Researcher: The target is a holin from an unclassified Caudoviricetes virus.

Target sequence: MNQSDIWVMIAQTALNYIFVSVITSGSQKATVTDLKTDLRTTKEDIMSELKDSRESLLKDSEAATMAVIDVLKAEIKAGEKPND

Starting minibinder sequence: SETAEEKATAILKGLSPPERDRVLAQIIQHLADEILDWLDRKLSEEGDGPSPELKSRAAEVQRAFNAVVAAAKSGAPLEEIARLILELYKLLAQ

Co-folded model of the target and the binder:
Amino acid sequence: MNQSDIWVMIAQTALNYIFVSVITSGSQKATVTDLKTDLRTTKEDIMSELKDSRESLLKDSEAATMAVIDVLKAEIKAGEKPND
Amino acid sequence: SETAEEKATAILKGLSPPERDRVLAQIIQHLADEILDWLDRKLSEEGDGPSPELKSRAAEVQRAFNAVVAAAKSGAPLEEIARLILELYKLLAQ
Repeated sequence: MNQSDIWVMIAQTALNYIFVSVITSGSQKATVTDLKTDLRTTKEDIMSELKDSRESLLKDSEAATMAVIDVLKAEIKAGEKPND
Repeated sequence: SETAEEKATAILKGLSPPERDRVLAQIIQHLADEILDWLDRKLSEEGDGPSPELKSRAAEVQRAFNAVVAAAKSGAPLEEIARLILELYKLLAQ
């Protein structure tokens, strides 16, 4: 319970860091390259920590997690691409 | 007919309180992964650095994600949490 809160806080802190870096960055091409490197590092760190948490918590809760995600994303897809 | 928010709320209400907390944390983990993938794709579209448009969208996405986390941690109504997640997905789809 509270262990999940710690992982959420770590992910939130790391995500906020990279988002602030993007929002406050300059317009130079080297800046995009640096931001993508930082983003990859941030994602790898978060996903490594989430992977361990996911494996230890997961198998009986994952179906409900994905059902919620799928229901909400289906609303978006129905609005975006009804055809073709 | 039942809205997406109502369907999501019903799934969450069917869980025991400790299972619901685990599922909400897992949802937040999946959102973080999707948001970082979204940002990576948007940065790949930039030439000389993030455009003002991307910066504005990133700020909106950041605020929406933080609102989901705050609502989950504060024990907000499940209907509110589901609405906030849907709003975040709408931002990513733009």

Modeller: Every structure and binding effect here is inferred by computation, not measured.

Researcher: The first candidate is Leu43Phe + Ala93Leu. Binder Leu43 rests against target Leu35 and Lys36, while binder Ala93 only grazes target Ile76. What happens?

Modeller: Predicted binding is reduced, so the starting sequence remains the working design. Phe43 meets target Val22 and Val32 instead, and Leu93 settles against Ile76. Binder Trp38 and Leu39 lose target Phe19, suggesting that the ring disturbs nearby packing.

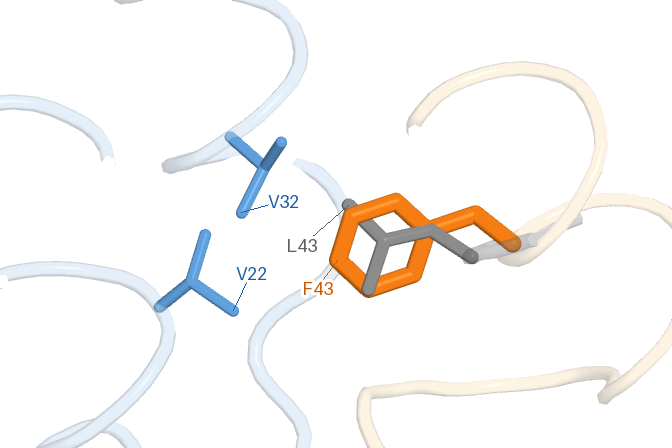
Leu43Phe beside target Val22 and Val32, with the old side chain gray, the new one orange and target residues blue. Only one of the repeated predictions is pictured each time, with dashes for its possible hydrogen bonds; the description keeps to bonds found in a majority of the models.

Researcher: What about Glu34Asp + Leu39Asp + Leu43Ala, all in helix 2? Glu34 pairs with target Lys73, binder Leu39 contacts target Phe19, Val22 and Leu39, and Leu43 lies against target Leu35 and Lys36.

Modeller: The modelled interaction gets weaker. Asp34 keeps the salt bridge and Asp39 forms one with target Lys36, but Ala43 has no stable partner. The new charge pair probably cannot repay the loss of hydrophobic packing by the leucines.

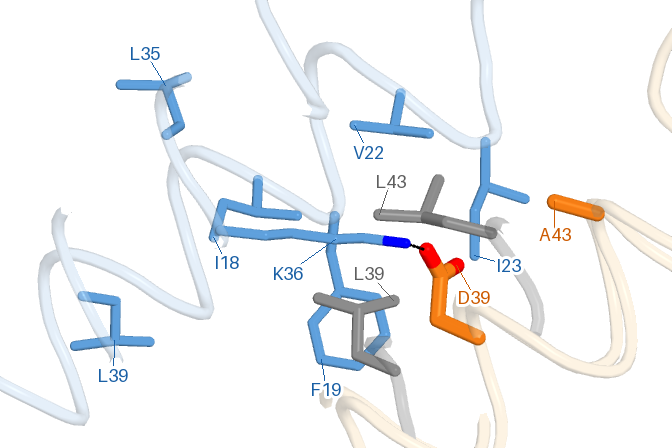
Leu39Asp and Leu43Ala with target Phe19, Val22, Leu35, Lys36 and Leu39.

Researcher: And Asp33Glu + Gly49Glu? Asp33 pairs with target Lys43 and touches Met47, while Gly49, in a binder loop, hydrogen-bonds backbone to backbone with target Ser27.

Modeller: Predicted binding is essentially unchanged, and neither mutation is kept. Glu33 retains target Met47 but switches its salt bridge to Arg54. Glu49 only brushes target Val32. This looks like an exchange of comparable interactions.

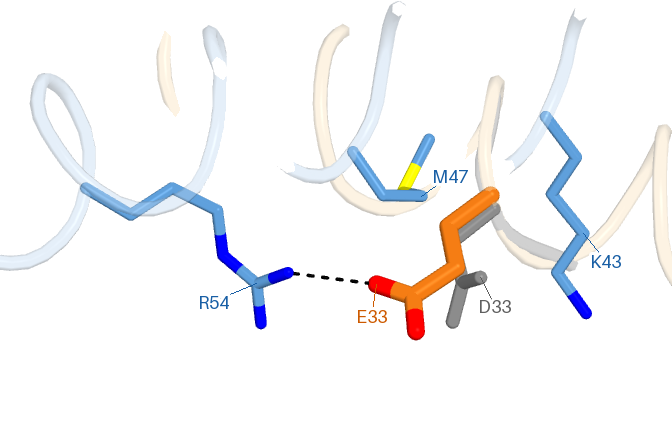
Asp33Glu with target Lys43, Met47 and Arg54.

Researcher: How does Ile11Phe + Leu43Trp fare? Ile11, in helix 1, touches target Ala67 and Val68, and Leu43 sits against target Leu35 and Lys36.

Modeller: It is expected to be a much weaker binder. Phe11 adds target Ala64, while Trp43 moves to target Val22 and Val32. Binder Ser44 and Asp48 lose their hydrogen bonds to target Lys36 and Gln28. The bulky indole may displace the end of helix 2, though Phe11 could contribute.

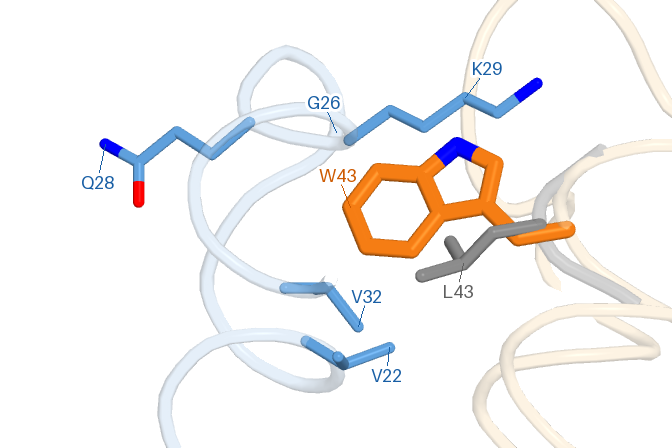
Leu43Trp with target Val22, Gln28 and Val32.

Researcher: Next is Arg22Glu + Leu43Gly. Arg22, early in helix 2, skims target Leu57 and Ser61, and Leu43 again starts on target Leu35 and Lys36.

Modeller: This candidate ranks far lower. Glu22 hydrogen-bonds to target Ser4, pairs with Arg54 and touches Leu58 and Ser61, whereas Gly43 scarcely reaches target Gln28. Glycine removes packing and tends to destabilize helices. Leucine seems the best fit among the residues tried at 43, although it is never changed alone.

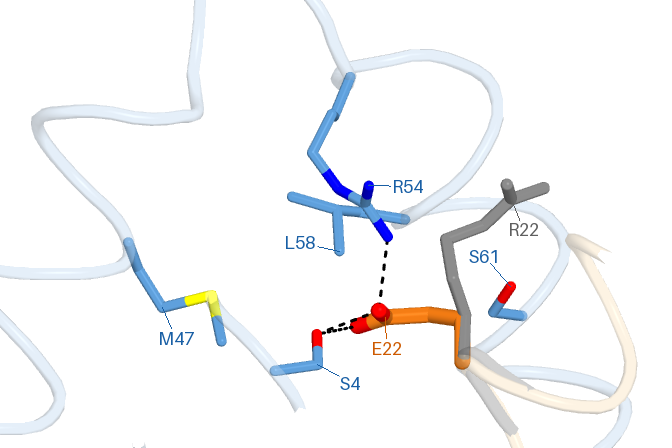
Arg22Glu with target Ser4, Arg54, Leu58 and Ser61.

Researcher: What does Leu36Ile + Lys73Leu do? Binder Leu36 contacts target Leu39 and Lys43, while binder Lys73, in helix 3, has no consistent partner.

Modeller: Predicted binding is improved, and this becomes the working design. Ile36 keeps those contacts and adds target Leu15 and Thr42, while Leu73 reaches target Asp5 and Val8. Both plausibly bury more nonpolar surface, so neither gets sole credit.

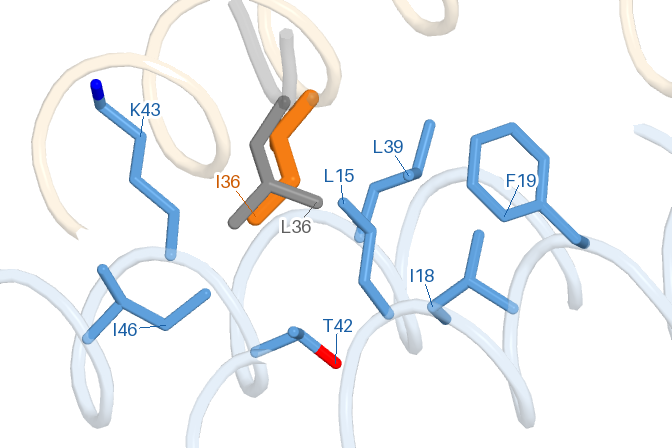
Leu36Ile with target Leu15, Leu39, Thr42 and Lys43.

Researcher: On that design, consider Arg22Gln + Gln29Phe. Arg22 now rests on target Leu57, and Gln29, in helix 2, touches target Leu50 and hydrogen-bonds to Ser53.

Modeller: The pair is predicted to strengthen binding and is carried forward. Gln22 hydrogen-bonds to target Ser61 and the backbone of Ser56 and Leu58, while lying against Leu57 and Leu58. Phe29 nestles among target Trp7, Ala11, Glu49 and Leu50. The amide probably suits the target loop's available backbone groups, and the ring suits a largely nonpolar patch.

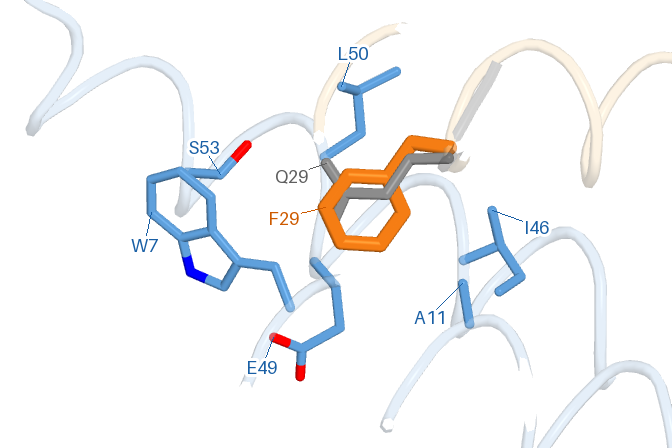
Gln29Phe with target Trp7, Ala11, Glu49, Leu50 and Ser53.

Researcher: What about Leu12Met + Glu19Lys + Ile27Phe? Leu12 touches target Val68, Glu19 lies on target Leu58 near the like-charged Asp60, and Ile27 contacts target Val68 and Ile69.

Modeller: The modelled interaction gets much weaker. Each new residue keeps the earlier packing, Lys19 pairs with target Asp60, and Phe27 adds target Leu72. Those contacts do not explain the drop. Elsewhere, binder Ile11 loses target Ala64 and binder Pro18 loses target Leu58, so extra bulk may be shifting the helices.

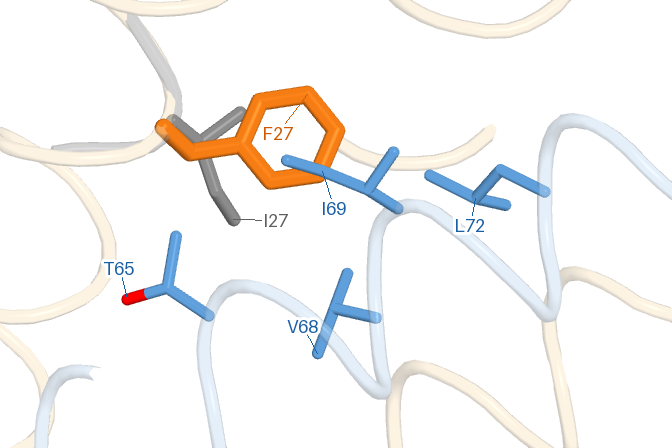
Ile27Phe with target Val68, Ile69 and Leu72.

Researcher: And Pro18Glu + Glu19Ala? Both original residues touch target Leu58 at the start of binder helix 2, with Glu19 close to target Asp60.

Modeller: Predicted binding is reduced. Glu18 finds no lasting contact, and Ala19 only grazes target Leu58 and Ser61. Losing the packing on Leu58 apparently outweighs any relief of charge repulsion.

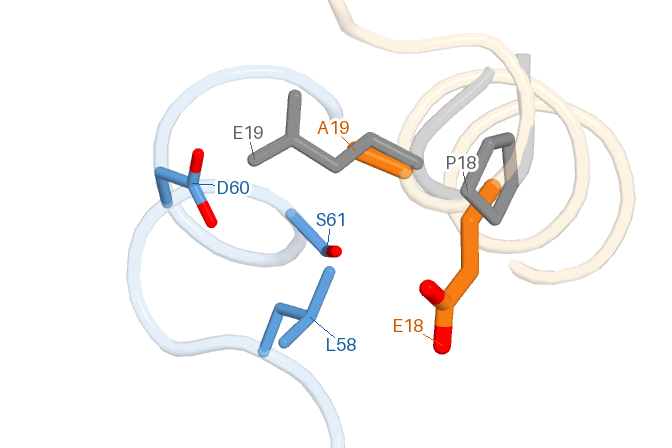
Pro18Glu and Glu19Ala with target Leu58, Asp60 and Ser61.

Researcher: Next is His30Tyr + Val69Pro + Tyr89Asp. His30 touches target Ile69. Binder Val69, in helix 3, meets target Val8 and Gln12, and Tyr89, in helix 4, covers target Leu72, Lys73 and Ile76.

Modeller: This ranks higher and becomes the working design. Tyr30 keeps target Ile69, adds Leu50, Thr65 and Met66, and hydrogen-bonds to Arg54. Asp89 forms a salt bridge with target Lys73 and retains Ile76, while Pro69 keeps only target Gln12. The larger ring and the charge pair are plausible gains. Proline usually strains a helix, so it may merely be tolerated.

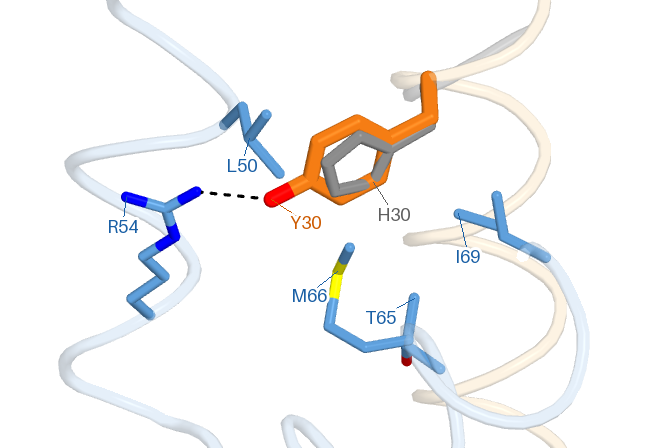
His30Tyr with target Leu50, Arg54, Thr65, Met66 and Ile69.

Researcher: How about Ile36Leu + Lys55Gln? Ile36 contacts target Leu15, Leu39, Thr42 and Lys43. Lys55, in helix 3, rests on target Ile23 and hydrogen-bonds to the Ser25 backbone.

Modeller: These mutations are predicted to weaken binding. Leu36 trades target Leu39 for Ile18. Gln55 stays on target Ile23 and hydrogen-bonds to Ser25 and the backbone of Val22 and Ile23. Together with the earlier gain, this suggests that isoleucine's branching fits better at 36, but neither comparison isolates it.

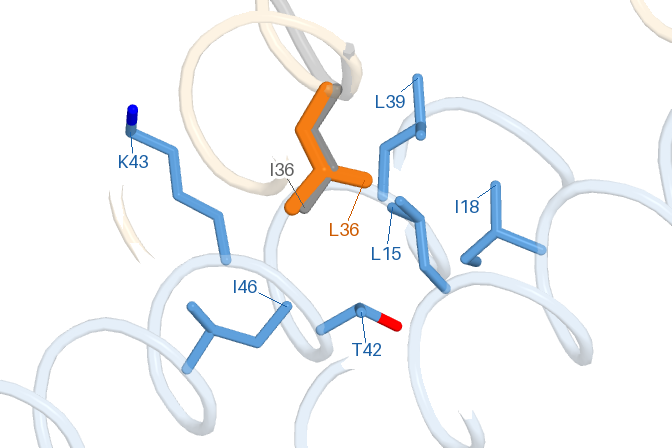
Ile36Leu with target Leu15, Ile18, Leu39, Thr42 and Lys43.

Researcher: What happens with Ala8Gln + Asp40Glu + Gln62Val? Ala8 sits against target Leu72, Asp40 pairs with target Lys36, and Gln62 hydrogen-bonds to target Asn16 while touching Phe19.

Modeller: Predicted binding is greatly reduced. The binder cannot be placed reliably, so its new contacts are unknown. Glutamine might crowd the space alanine occupies, and valine's side chain cannot hydrogen-bond, but both explanations are conjecture.

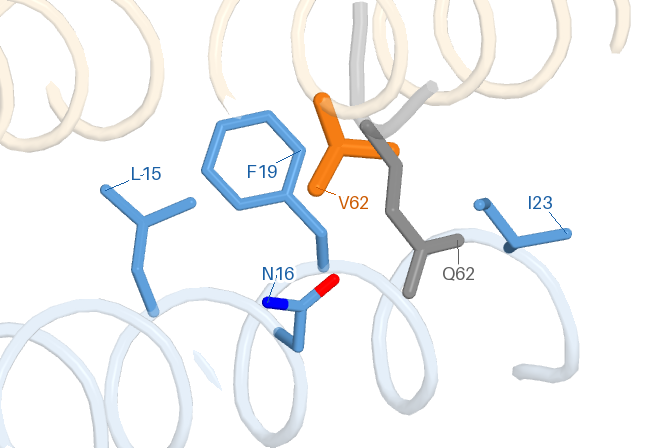
Gln62Val with target Leu15, Asn16, Phe19 and Ile23.

Researcher: Consider Val23Tyr + Asp33Arg, both in helix 2. Val23 fits against target Ser61, Ala64 and Thr65, and Asp33 pairs with target Lys43 and touches Met47.

Modeller: This is expected to be a weaker binder. Tyr23 contacts target Leu58, Thr65 and Val68 and hydrogen-bonds to Asp60. Arg33 pairs with target Glu62 but still lies against Met47 and the positive Lys43. Binder Ala4 and Lys7 lose target Glu75 and Val71, so both displacement of helix 1 and charge repulsion may contribute.

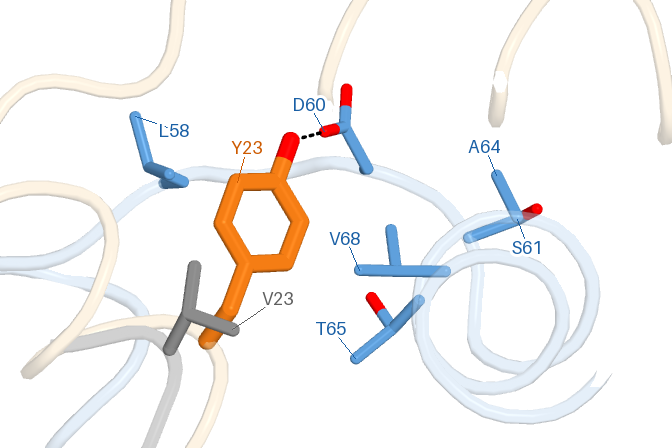
Val23Tyr with target Asp60, Ser61, Ala64, Thr65 and Val68.

Researcher: And Phe29Met + Leu86Met? Phe29 sits among target Trp7, Ala11, Glu49 and Leu50, while Leu86, in helix 4, touches target Leu72, Glu75 and Ile76.

Modeller: The candidate ranks lower. Met29 loses target Ala11 and Met86 loses target Ile76, each keeping its other partners. Binder Tyr30 also loses its hydrogen bond to target Arg54. Flexible methionines probably fill these sites less snugly than a ring and a branched side chain.

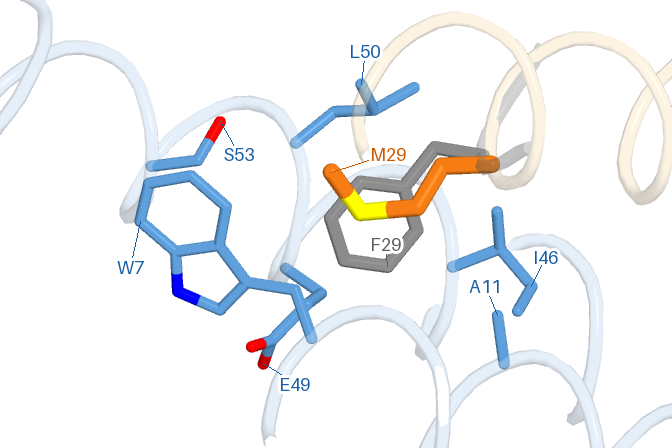
Phe29Met with target Trp7, Ala11, Glu49 and Leu50.

Researcher: What about Ile28Phe + Gly49Ser + Pro50Tyr? Ile28 touches target Val8. In the binder loop, Gly49 lightly brushes the target around Ser27, and Pro50 rests on target Val22, Ser25 and Leu35.

Modeller: The modelled interaction gets far weaker. Phe28 adds target Gln12, Ser49 leans on target Ser27, and Tyr50 keeps target Val22 but exchanges Ser25 and Leu35 for Gly26 and Val32. Glycine and proline may set a loop shape that their replacements cannot hold, though Phe28 may share the blame.

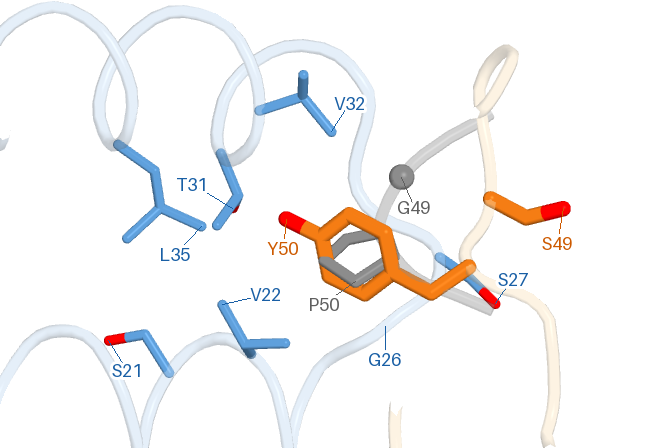
Gly49Ser and Pro50Tyr with target Val22, Gly26, Ser27, Val32 and Leu35.

Researcher: How does Gln22Arg + Tyr30His fare? Gln22 hydrogen-bonds to target Ser56, Leu58 and Ser61. Tyr30 spans target Leu50, Thr65, Met66 and Ile69 and hydrogen-bonds to Arg54.

Modeller: Restoring these starting residues is predicted to weaken binding greatly. Arg22 keeps only target Leu57, and His30 only target Ile69. This supports the joint value of Gln22 and Tyr30, probably through their hydrogen bonds and broader packing, without separating their contributions.

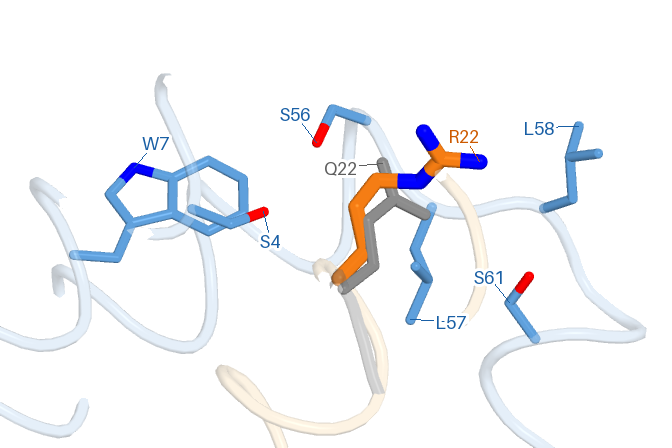
Gln22Arg with target Ser56, Leu57, Leu58 and Ser61.

Researcher: Which design is best overall?

Modeller: The working design carrying Arg22Gln + Gln29Phe + His30Tyr + Leu36Ile + Val69Pro + Lys73Leu + Tyr89Asp. It is expected to be a much stronger binder than the start, and its interface is predicted with confidence.

Final sequence: SETAEEKATAILKGLSPPERDQVLAQIIFYLADEIIDWLDRKLSEEGDGPSPELKSRAAEVQRAFNAVPAAALSGAPLEEIARLILELDKLLAQ

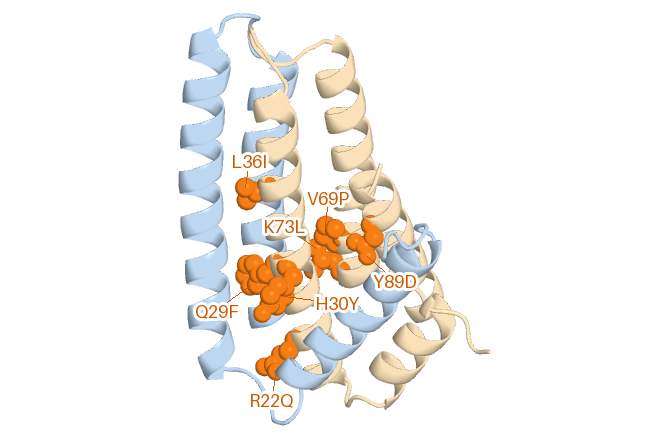
The whole final complex, with the target pale blue, the binder pale orange and side chains that differ from the start as orange spheres.

Researcher: What does this target want from a binder?

Modeller: The predictions favor an interface centered on binder helix 2. That means an amide at 22 for the target backbone around Leu58, an aromatic ring at 29 against target Trp7 and Leu50, and tyrosine at 30 to combine packing with a hydrogen bond to target Arg54. Farther along, they favor branched hydrophobic side chains at binder Ile36, Leu39 and Leu43.

Around that core, binder Leu73 covers target Val8, Gln62 hydrogen-bonds to target Asn16, and Leu86 meets target Ile76. Acidic residues at binder positions 33, 34, 37, 40 and 89 complement target Lys36, Lys43 and Lys73.

The predictions disfavor aromatic or tiny residues at binder position 43, aspartate at 39, larger rings at 11, 23, 27 and 28, and replacing Pro18 or Pro50. Because every candidate combines mutations, these preferences are inferences. Throughout, a new salt bridge is no guarantee of better predicted binding, especially when existing packing is lost.